Target, an ArsR family transcriptional regulator from Bacteroidota (possibly one domain of it): MEDKQFYSPEEKQMARFAKALSHPVRIYICDLLSKQSCCYSGDLAEEVPIARSTLSQHLKELKNAGLIQGEIMPPKIKYCLNKENWALAKQLFKQLFK
Starting binder, an antibody Fv with heavy and light variable domains: VH: EVQLVESGGGLVQPGGSLRLSCAASGFKSLLYSNHWVRQAPGKGLEWVGWIIFGADAADYADSVKGRFTISADTSKNTAYLQMNSLRAEDTAVYYCARRIFVIEYWGQGTLVTVSS VL: DIQMTQSPSSLSASVGDRVTITCRASQDIGKQLAWYQQKPGKAPKLLIYSADELFSGVPSRFSGSGSGTDFTLTISSLQPEDFATYYCQQFFSSPSTFGQGTKVEIK

Here is the predicted structure of the unmutated complex.
């Protein structure tokens, strides 16, 4: 209970976002998704020069941080940025870098 | 010390309009996502929508899209819910709330009754 | 939309009992889940965020677990102040849906 309450929710969330973005593949994916008006309809594996299993791990990191969300379109899950969290991340980092 | 206070609830006829306010105090920043959540009498919680102060970003539940508008006045640290074309099923206690991870902070709620 | 299904819808328990409430998501939401407590006439209060992390000031008898689609809220030894309705909410995808609630009543 002691040390865990020292950092603000803002600092903790910012740290989660920063960790999720600490890889060029994940930055590239987020930039790609940021240019879409809806969930990405293509195959993300064709956009990056990595194995599908490695891509899946990167997507999991982004999903667990809340930066991307899925839309089920059977038999596939299509991904887009989490609109709320992306906007929040922009505001949090803007305040930090001011 | 942080506080969210809703106001503006009341009785309104179907088809009418009402504007709710959510005044925030004691917060060190305006970096929260501002949510509205409603609860019909005896029912569960229903998410209504959100806005982020200073960002061009908002979203709404399908049940209110096109009828409700969320706005914010950053200088007053206040969020608003403009409700138009009200229906009986919009009768509920309306909570304003703030989110960083999840909804960490809730107001006390304000009752809106839509009835003839 | 992601459906959140809670079980049970209500339960009766005695002070000191171990209480378990489940929440199932209609698709994988990672750990983007919160648990809230609501007493009659009051606003909800946050208990657990990120599925298993205890919010500041919440008693340690509350715990959460799960990832993906199946989540559990546990109260290890029920206290008189714990009789309330409990809700889960997902934050993976908009709309940010709630479970229907689980009412915990005194036996």
């Amino acid at each position: 209970m002691e040390d865990k309450q020292f950092y603000s929710p803002e600092e903790k969330q910012m740290a989660r976002f920063a960790k999720a973005l600490s890889h060029p593949v994940r930055i590239y994916i987020c930039d790609l998704l940021s240019k879409q008006s809806c969930c990405y309809s293509g195959d993300l594996a064709e956009e990056v020069p990595i194995a599908r299993s490695t891509l899946s791990q990167h997507l999991k990191e982004l999903k667990n941080a809340g930066l991307i969300q899925g839309e089920i379109m059977p038999p596939k899950i299509k991904y887009c940025l989490n609109k709320e969290n992306w906007a929040l991340a922009k505001q949090l980092f803007k305040q930090l870098f001011k | 010390e942080v506080q969210l206070v809703e106001s503006g609830g009341g009785l309104v006829q179907p088809g009418g309009s009402l504007r709710l306010s959510c005044a925030a105090s004691g917060f060190k920043s305006l970096l929260y996502s501002n949510h509205w959540v409603r609860q019909a009498p005896g029912k569960g919680l229903e998410w209504v929508g959100w806005i982020i102060f200073g960002a061009d970003a908002a979203d709404y539940a399908d049940s209110v899209k096109g009828r409700f508008t969320i706005s914010a006045d950053t200088s007053k640290n206040t969020a608003y819910l403009q409700m138009n074309s009200l229906r009986a099923e919009d009768t509920a206690v309306y909570y304003c709330a703030r989110r960083i991870f999840v909804i960490e902070y809730w107001g006390q709620g304000t009752l809106v009754t839509v009835s003839s | 939309d992601i459906q959140m299904t809670q079980s049970p819808s209500s339960l009766s328990a005695s002070v000191g009992d171990r209480v378990t409430i489940t929440c199932r998501a209609s698709q994988d939401i990672g750990k983007q889940l919160a648990w809230y407590q609501q007493k009659p006439g009051k606003a909800p209060k946050l208990l657990i965020y990120s599925a298993d992390e205890l919010f500041s000031g919440v008693p340690s008898r509350f715990s959460g677990s799960g990832s993906g689609t199946d989540f559990t809220l546990t109260i290890s030894s029920l206290q008189p102040e714990d009789f309330a309705t409990y809700y889960c909410q997902q934050f993976f995808s908009s709309p940010s849906t709630f479970g229907q609630g689980t009412k915990v009543e005194i036996k």

Residues were numbered sequentially along each chain. The effects described here were computed from predicted structures and scored at the modelled interface; none was measured.

The modelled site on the target combined two helical stretches with a neighboring strand and its loops. The heavy chain covered the helices. Its Leu31 packed on target Gln91, Leu92 and Gln95, Ile52 on Glu84, Ala87 and Leu88, and Ile100 on Pro9, Glu10, Gln13 and Leu88. Heavy Arg99 formed a salt bridge with target Glu84 and a hydrogen bond to Asn85, while heavy Ser33 and His35 also hydrogen-bonded to Glu84. The light chain covered the strand side, where its Phe92 packed on target Lys63 and Gln69. The site was therefore mixed: a nonpolar patch around Ala87 and Leu88, acidic points at Glu10 and Glu84, and basic residues at Lys12, Arg16, Lys63 and Lys83.

The first design combined heavy Ser29Asp + heavy Tyr32Phe + light Asp28Asn, with no predicted change, and the parent was kept. Heavy Tyr32 had packed on target Glu10 and hydrogen-bonded to it; Phe32 only grazed Glu10 and Leu88, as expected of a ring without the hydroxyl. The backbone of heavy Asp29 gained a hydrogen bond to target Gln95, and light Asn28 lost a light touch on Lys63. Heavy Leu31 and Ile100 also gave up some packing.

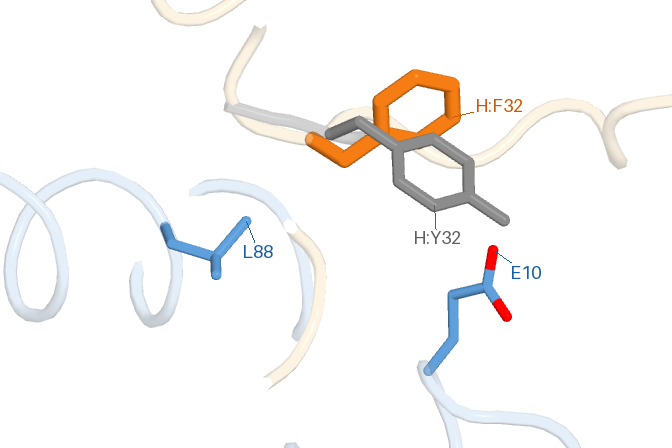
Heavy Tyr32Phe beside target Glu10 and Leu88, with the old side chain in gray, the new one in orange and the target's residues in blue. Here and below, any dashes link polar atoms that lie close in one sampled model; the text follows the consensus of the predictions, so the two can differ.

The second design carried light Ser50His. It was predicted to rank level with the parent, which stayed in place. Ser50 had only brushed target Arg16, whereas His50 packed on Arg16, hydrogen-bonded to it and also reached the backbone of Asn64. The larger, polar ring plausibly accounted for these contacts, but they brought no predicted benefit. Packing of heavy Ile100 on target Leu88 was lost at the same time.

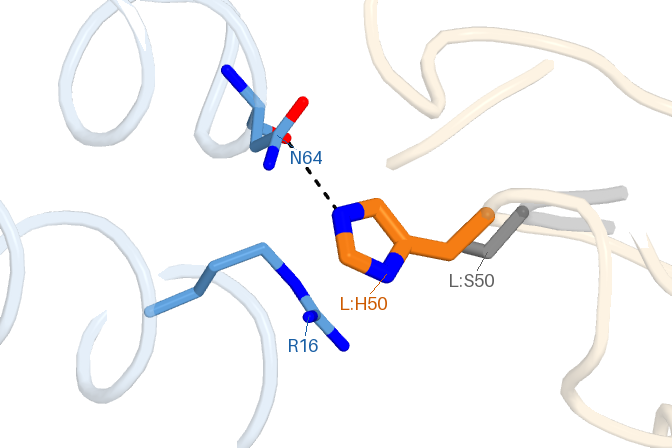
Light Ser50His beside target Arg16 and Asn64.

Heavy Arg99Asn came next, and it brought a predicted loss, so the parent was retained. Arg99 had packed on target Glu84, paired with its charge and hydrogen-bonded to Asn85. Asn99 made only slight contact with Glu84 and Leu88. The likely reason was charge: asparagine is polar but neutral and could not replace the salt bridge. Nearby, heavy Tyr32 lost its hydrogen bond to Glu10, and heavy Ile100 lost its packing on Pro9 and its backbone hydrogen bond to Gln13.

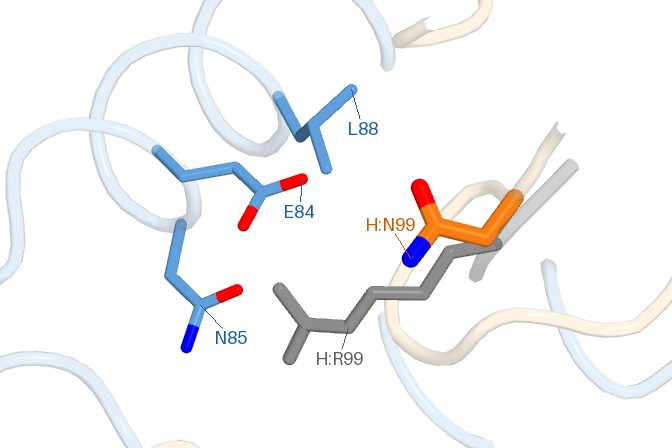
Heavy Arg99Asn beside target Glu84, Asn85 and Leu88.

The following design joined light Ser93Arg + light Ser94Arg, for no predicted change; neither edit was carried forward. Arg93 packed on target Gln69 just as Ser93 had, and residue 94 remained at the margin of the same glutamine. Gln69 is uncharged, which may be why the added positive charge found no partner there. Elsewhere, heavy Arg98 gained a salt bridge with Glu10, while heavy Tyr32 lost its hydrogen bond to that residue.

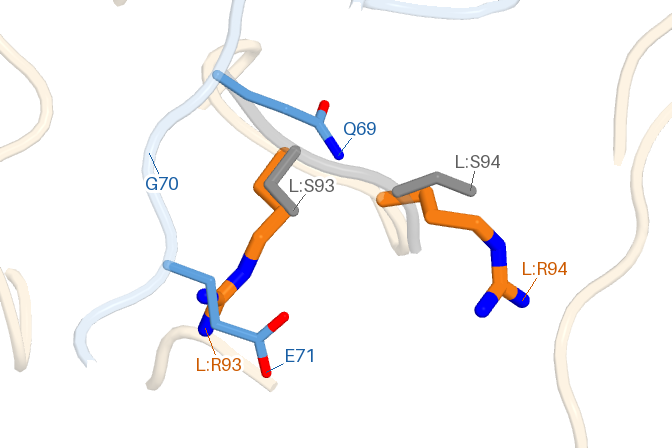
Light Ser93Arg and Ser94Arg beside target Gln69, Gly70 and Glu71.

Heavy Ile52Leu + heavy Ile100Ser + light Asp28Gly were then tried together. The design suffered a large predicted loss, and the parent was unchanged. The model no longer placed the binder with confidence, so no new contacts could be read. In the parent, Ile52 and Ile100 both packed on target Leu88, and Ile100 also covered Pro9, Glu10 and Gln13. Replacing Ile100 with small, polar serine may have cost nonpolar contact, but the three edits were not separated.

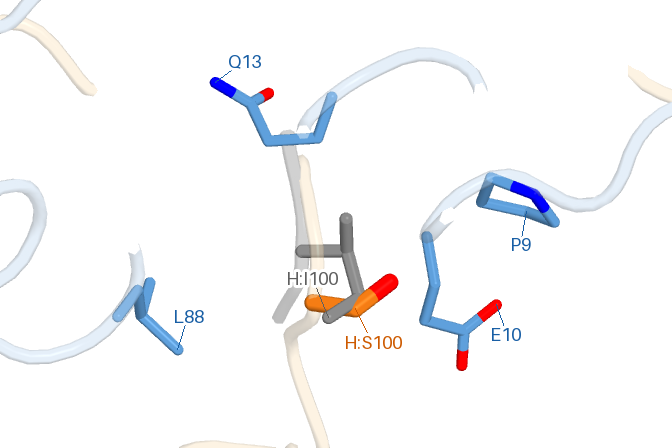
Heavy Ile100Ser beside target Pro9, Glu10, Gln13 and Leu88.

Heavy Ile52Trp + heavy Ile100Val revisited the same two positions. This design also showed a large predicted loss and was set aside, again without a trustworthy placement. Ile52 had been in contact with target Glu84, Ala87 and Leu88, and the much greater bulk of tryptophan may have been hard to fit there. That remained an inference, since Val100 was present too.

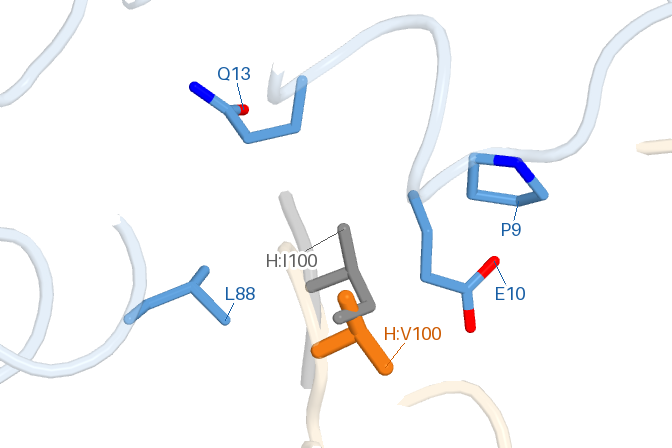
Heavy Ile100Val beside target Pro9, Glu10, Gln13 and Leu88.

Heavy Ile52Ser tested position 52 alone. The result was a predicted loss, and Ile52 stayed in the parent. Ser52 held no lasting contact with the target, where isoleucine had packed on Glu84, Ala87 and Leu88. A short, polar side chain probably offered too little nonpolar surface to Ala87 and Leu88. Heavy Trp50 also lost packing on Lys83, and light Phe92 gained some on Ile68.

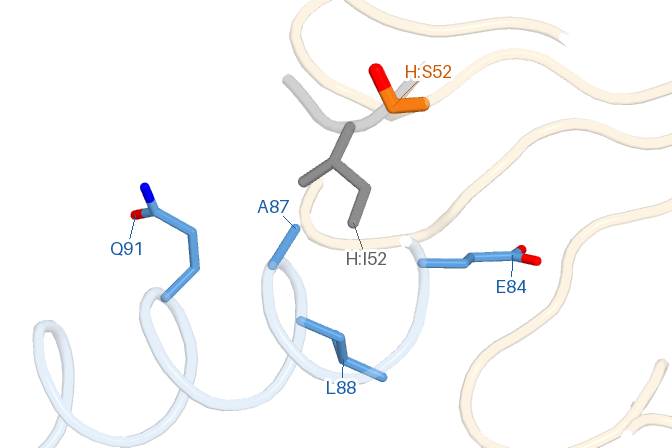
Heavy Ile52Ser beside target Glu84, Ala87, Leu88 and Gln91.

Heavy Arg99Leu returned to the residue facing Glu84. It gave a large predicted loss, and the parent kept its arginine. No dependable pose was found, so the new contacts were unknown. What the parent had there was a salt bridge with target Glu84 and a hydrogen bond to Asn85. Leucine can form neither with its side chain, which plausibly made it a poor substitute beside an acidic residue.

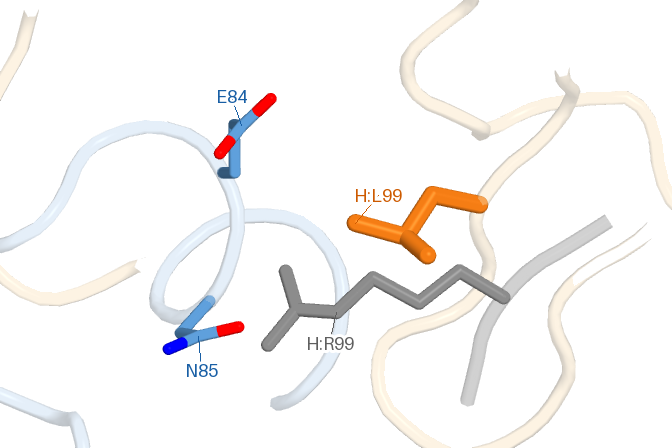
Heavy Arg99Leu beside target Glu84 and Asn85.

Heavy Ile100Val + heavy Phe101Gln + light Phe92Tyr formed the next design. It showed a predicted gain and became the parent, with all three edits carried forward. Val100 kept the packing on target Pro9, Glu10 and Gln13 and the backbone hydrogen bond to Gln13, but not the contact with Leu88. Gln101 packed on Gln13 alone, where Phe101 had also covered Lys12 and Arg16. Light Tyr92 retained the contacts of Phe92, packed on Gly70 as well and hydrogen-bonded to its backbone. The added hydroxyl offered a plausible reason for that bond, though the gain could not be assigned to any one edit. Val100 had also been part of the failed pair with Trp52, so its effect depended on its company.

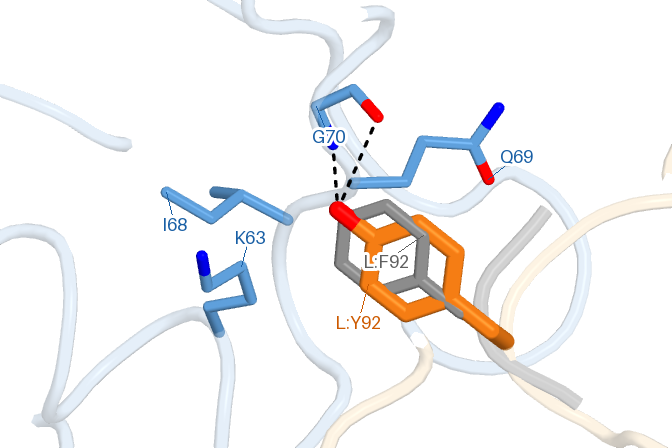
Light Phe92Tyr beside target Lys63, Ile68, Gln69 and Gly70.

Heavy Ala58Thr was then made on this new parent. The prediction did not move, and Ala58 was kept. Both residues used their backbone to hydrogen-bond to target Lys83. Because that bond did not rely on the side chain, a modest change in size and polarity probably had little to act on.

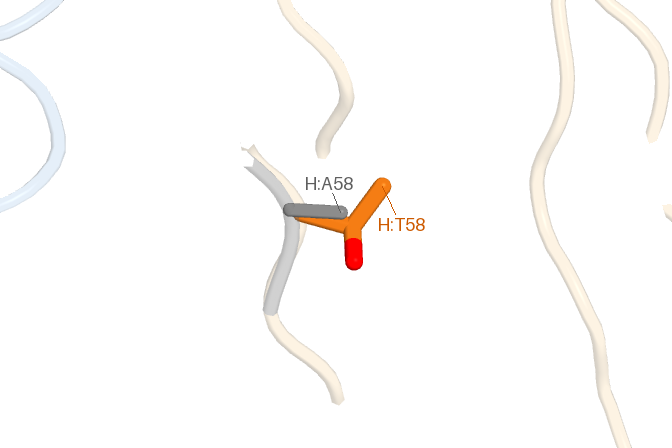
Heavy Ala58Thr, with no target residue close enough to be drawn.

Heavy Ser33Lys + heavy Glu104Phe followed. The design took a large predicted loss and was dropped, and the binder was no longer placed confidently. In the parent, Ser33 had packed on target Glu84 and hydrogen-bonded to it, and Glu104 had packed on Pro9. Lysine carries a charge opposite to that of Glu84, so charge alone did not explain the failure; the greater bulk of both new side chains may have mattered. Neither edit was tested separately.

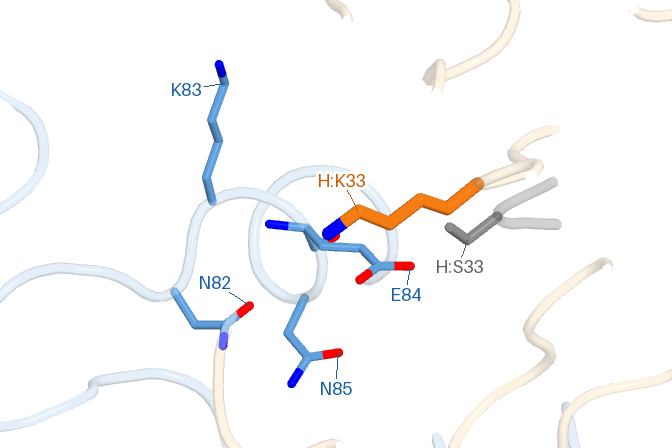
Heavy Ser33Lys laid onto the earlier design's pose, beside target Asn82, Lys83, Glu84 and Asn85.

Heavy Leu31Tyr + light Ser56Asn gave a design predicted to be on a par with the parent, which therefore stood. Tyr31 packed on target Gln91 but not on Gln95, which Leu31 had also covered. Light Asn56 packed on Gln5, where the parent's serine had no stable contact. The backbone hydrogen bond from heavy Gly54 to Gln91 disappeared. These small exchanges may have offset one another.

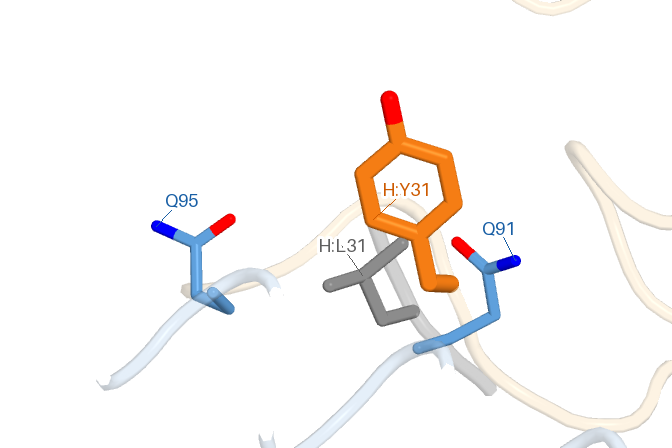
Heavy Leu31Tyr beside target Gln91 and Gln95.

Heavy Ile52Val was tried by itself. It produced a predicted gain, and Val52 entered the parent. Valine packed on target Ala87 only, giving up the contacts of isoleucine with Glu84 and Leu88. It was smaller yet still nonpolar, which plausibly suited a spot beside alanine. Heavy Arg98 gained a salt bridge with Glu10, while heavy Tyr32 lost both its packing on that residue and its hydrogen bond to it. The gain thus came despite fewer direct contacts at position 52.

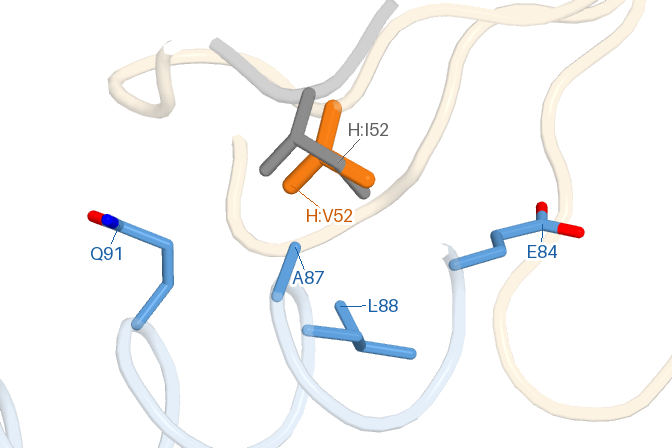
Heavy Ile52Val beside target Glu84, Ala87, Leu88 and Gln91.

Heavy Glu104Asp + light Lys31His were combined on that parent. The design brought a further predicted gain, and both edits were carried forward. Asp104 touched target Pro9 more lightly than Glu104 had, and light residue 31 had no lasting target contact before or after. Heavy Gln101 gained packing on Arg16, whereas light Tyr49 lost a hydrogen bond to Lys12. The contacts did not explain the improvement, nor did they show which edit was responsible.

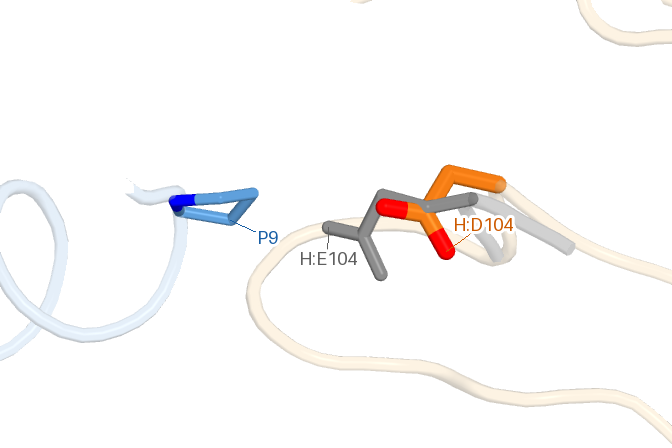
Heavy Glu104Asp beside target Pro9.

Heavy Arg99Lys + light Phe55Tyr + light Phe91Tyr made up the next design. It was predicted to be equivalent to the parent, so none of the edits was adopted. Lys99 kept the packing and the salt bridge with target Glu84 but lost the hydrogen bond to Asn85. Retaining the positive charge probably preserved the main interaction. The two light-chain positions had no stable target contact with either residue.

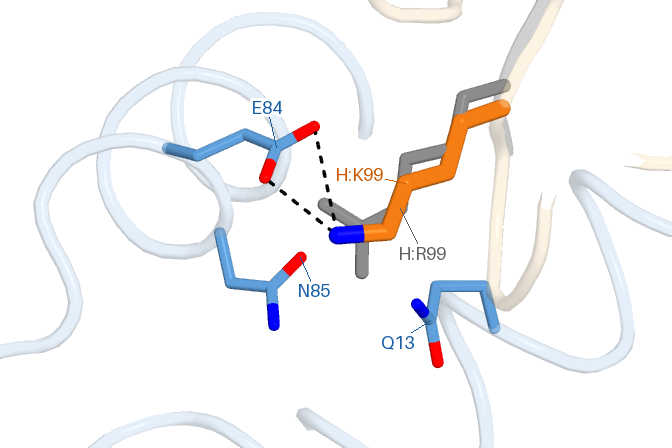
Heavy Arg99Lys, in the design with light Phe55Tyr and Phe91Tyr, beside target Gln13, Glu84 and Asn85.

Heavy Arg99Lys + light Gly30Thr placed the same lysine in different company. Again there was no predicted change, and the parent remained. This time Lys99 kept the salt bridge with target Glu84 and the hydrogen bond to Asn85, consistent with the need for a positive charge. Light Thr30 packed on Lys63, which Gly30 had not reached, but the added contact did not improve the prediction.

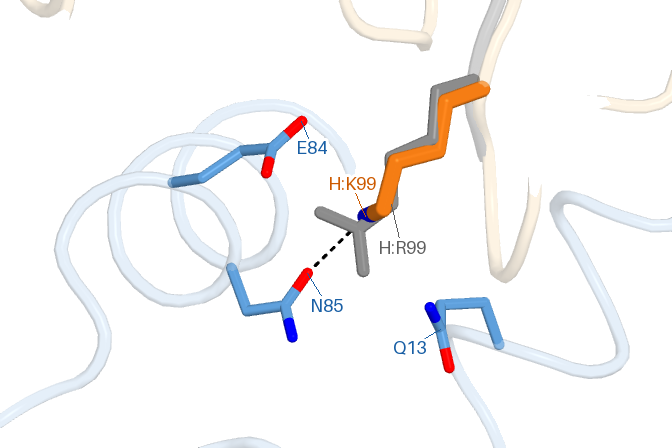
Heavy Arg99Lys, in the design with light Gly30Thr, beside target Gln13, Glu84 and Asn85.

Heavy Phe53Met was made alone. The design was predicted to match the parent, and Phe53 was kept. Either residue only skimmed target Gln91. Both are nonpolar, and at so marginal a contact the exchange probably mattered little. Heavy Val52 gained packing on Glu84, and heavy Gln101 lost its packing on Arg16.

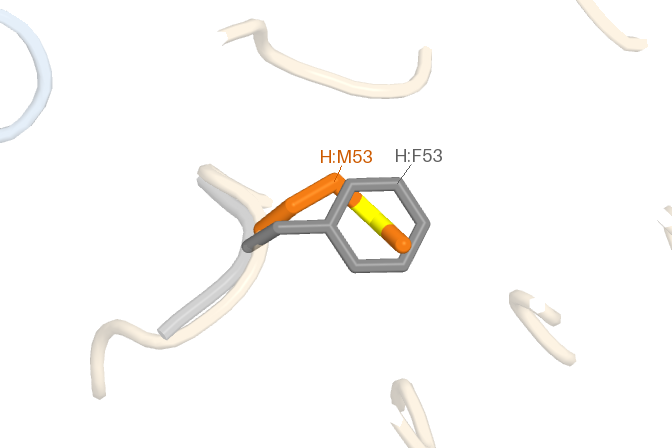
Heavy Phe53Met, with no target residue close enough to be drawn.

The best design overall was thus the parent set by heavy Glu104Asp + light Lys31His. It also carried heavy Ile52Val, Ile100Val and Phe101Gln and light Phe92Tyr, and it showed a large predicted gain over the starting binder: VH: EVQLVESGGGLVQPGGSLRLSCAASGFKSLLYSNHWVRQAPGKGLEWVGWIVFGADAADYADSVKGRFTISADTSKNTAYLQMNSLRAEDTAVYYCARRVQVIDYWGQGTLVTVSS VL: DIQMTQSPSSLSASVGDRVTITCRASQDIGHQLAWYQQKPGKAPKLLIYSADELFSGVPSRFSGSGSGTDFTLTISSLQPEDFATYYCQQFYSSPSTFGQGTKVEIK

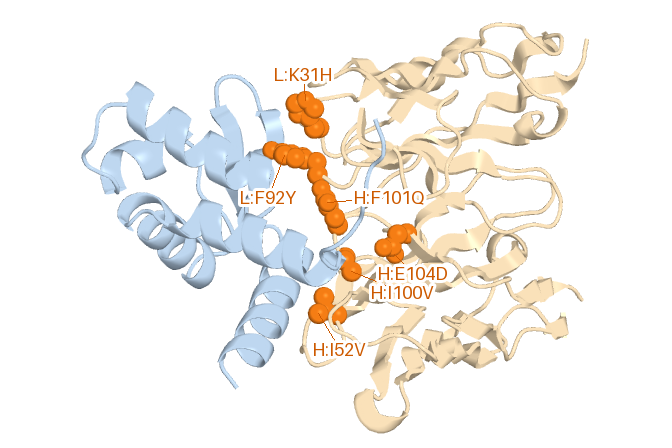
The whole final complex, with the target in pale blue, the binder in pale orange and the side chains that differ from the start as orange spheres.

Taken together, the predictions favored a positively charged side chain at heavy position 99, facing target Glu84. Arginine and lysine ranked alike, while neutral asparagine and leucine did worse. At heavy 52, beside Ala87, they favored a compact nonpolar residue: valine surpassed isoleucine, and serine fell behind. Leucine and tryptophan appeared there only in failed combinations, so the case against them was weaker.

Other preferences were less certain because edits came together. Heavy Val100, which held Pro9, Glu10 and Gln13, and light Tyr92, which reached the Gly70 backbone, both belonged to a successful set, as did heavy Gln101. Heavy Ser33, against Glu84, was best left small on present evidence, and an acidic residue at heavy 104 was safer than phenylalanine, though the two replacements there failed together.

Several positions were tolerant. Exchanges at heavy 53 and 58 and light 50 changed nothing when made alone, and those at heavy 31 and 32 and light 93 and 94 changed nothing in combination. The hydrogen bond from heavy Tyr32 to Glu10 also proved dispensable, since it was absent from the improved design with Val52.

The predictions therefore advised against removing the positive charge at heavy 99 or placing a small polar residue at heavy 52, and urged caution with bulky side chains at heavy 33 and 52. They also advised against judging an edit by added contacts alone: light His50 gained several without benefit, whereas heavy Val52 lost some and still improved the prediction.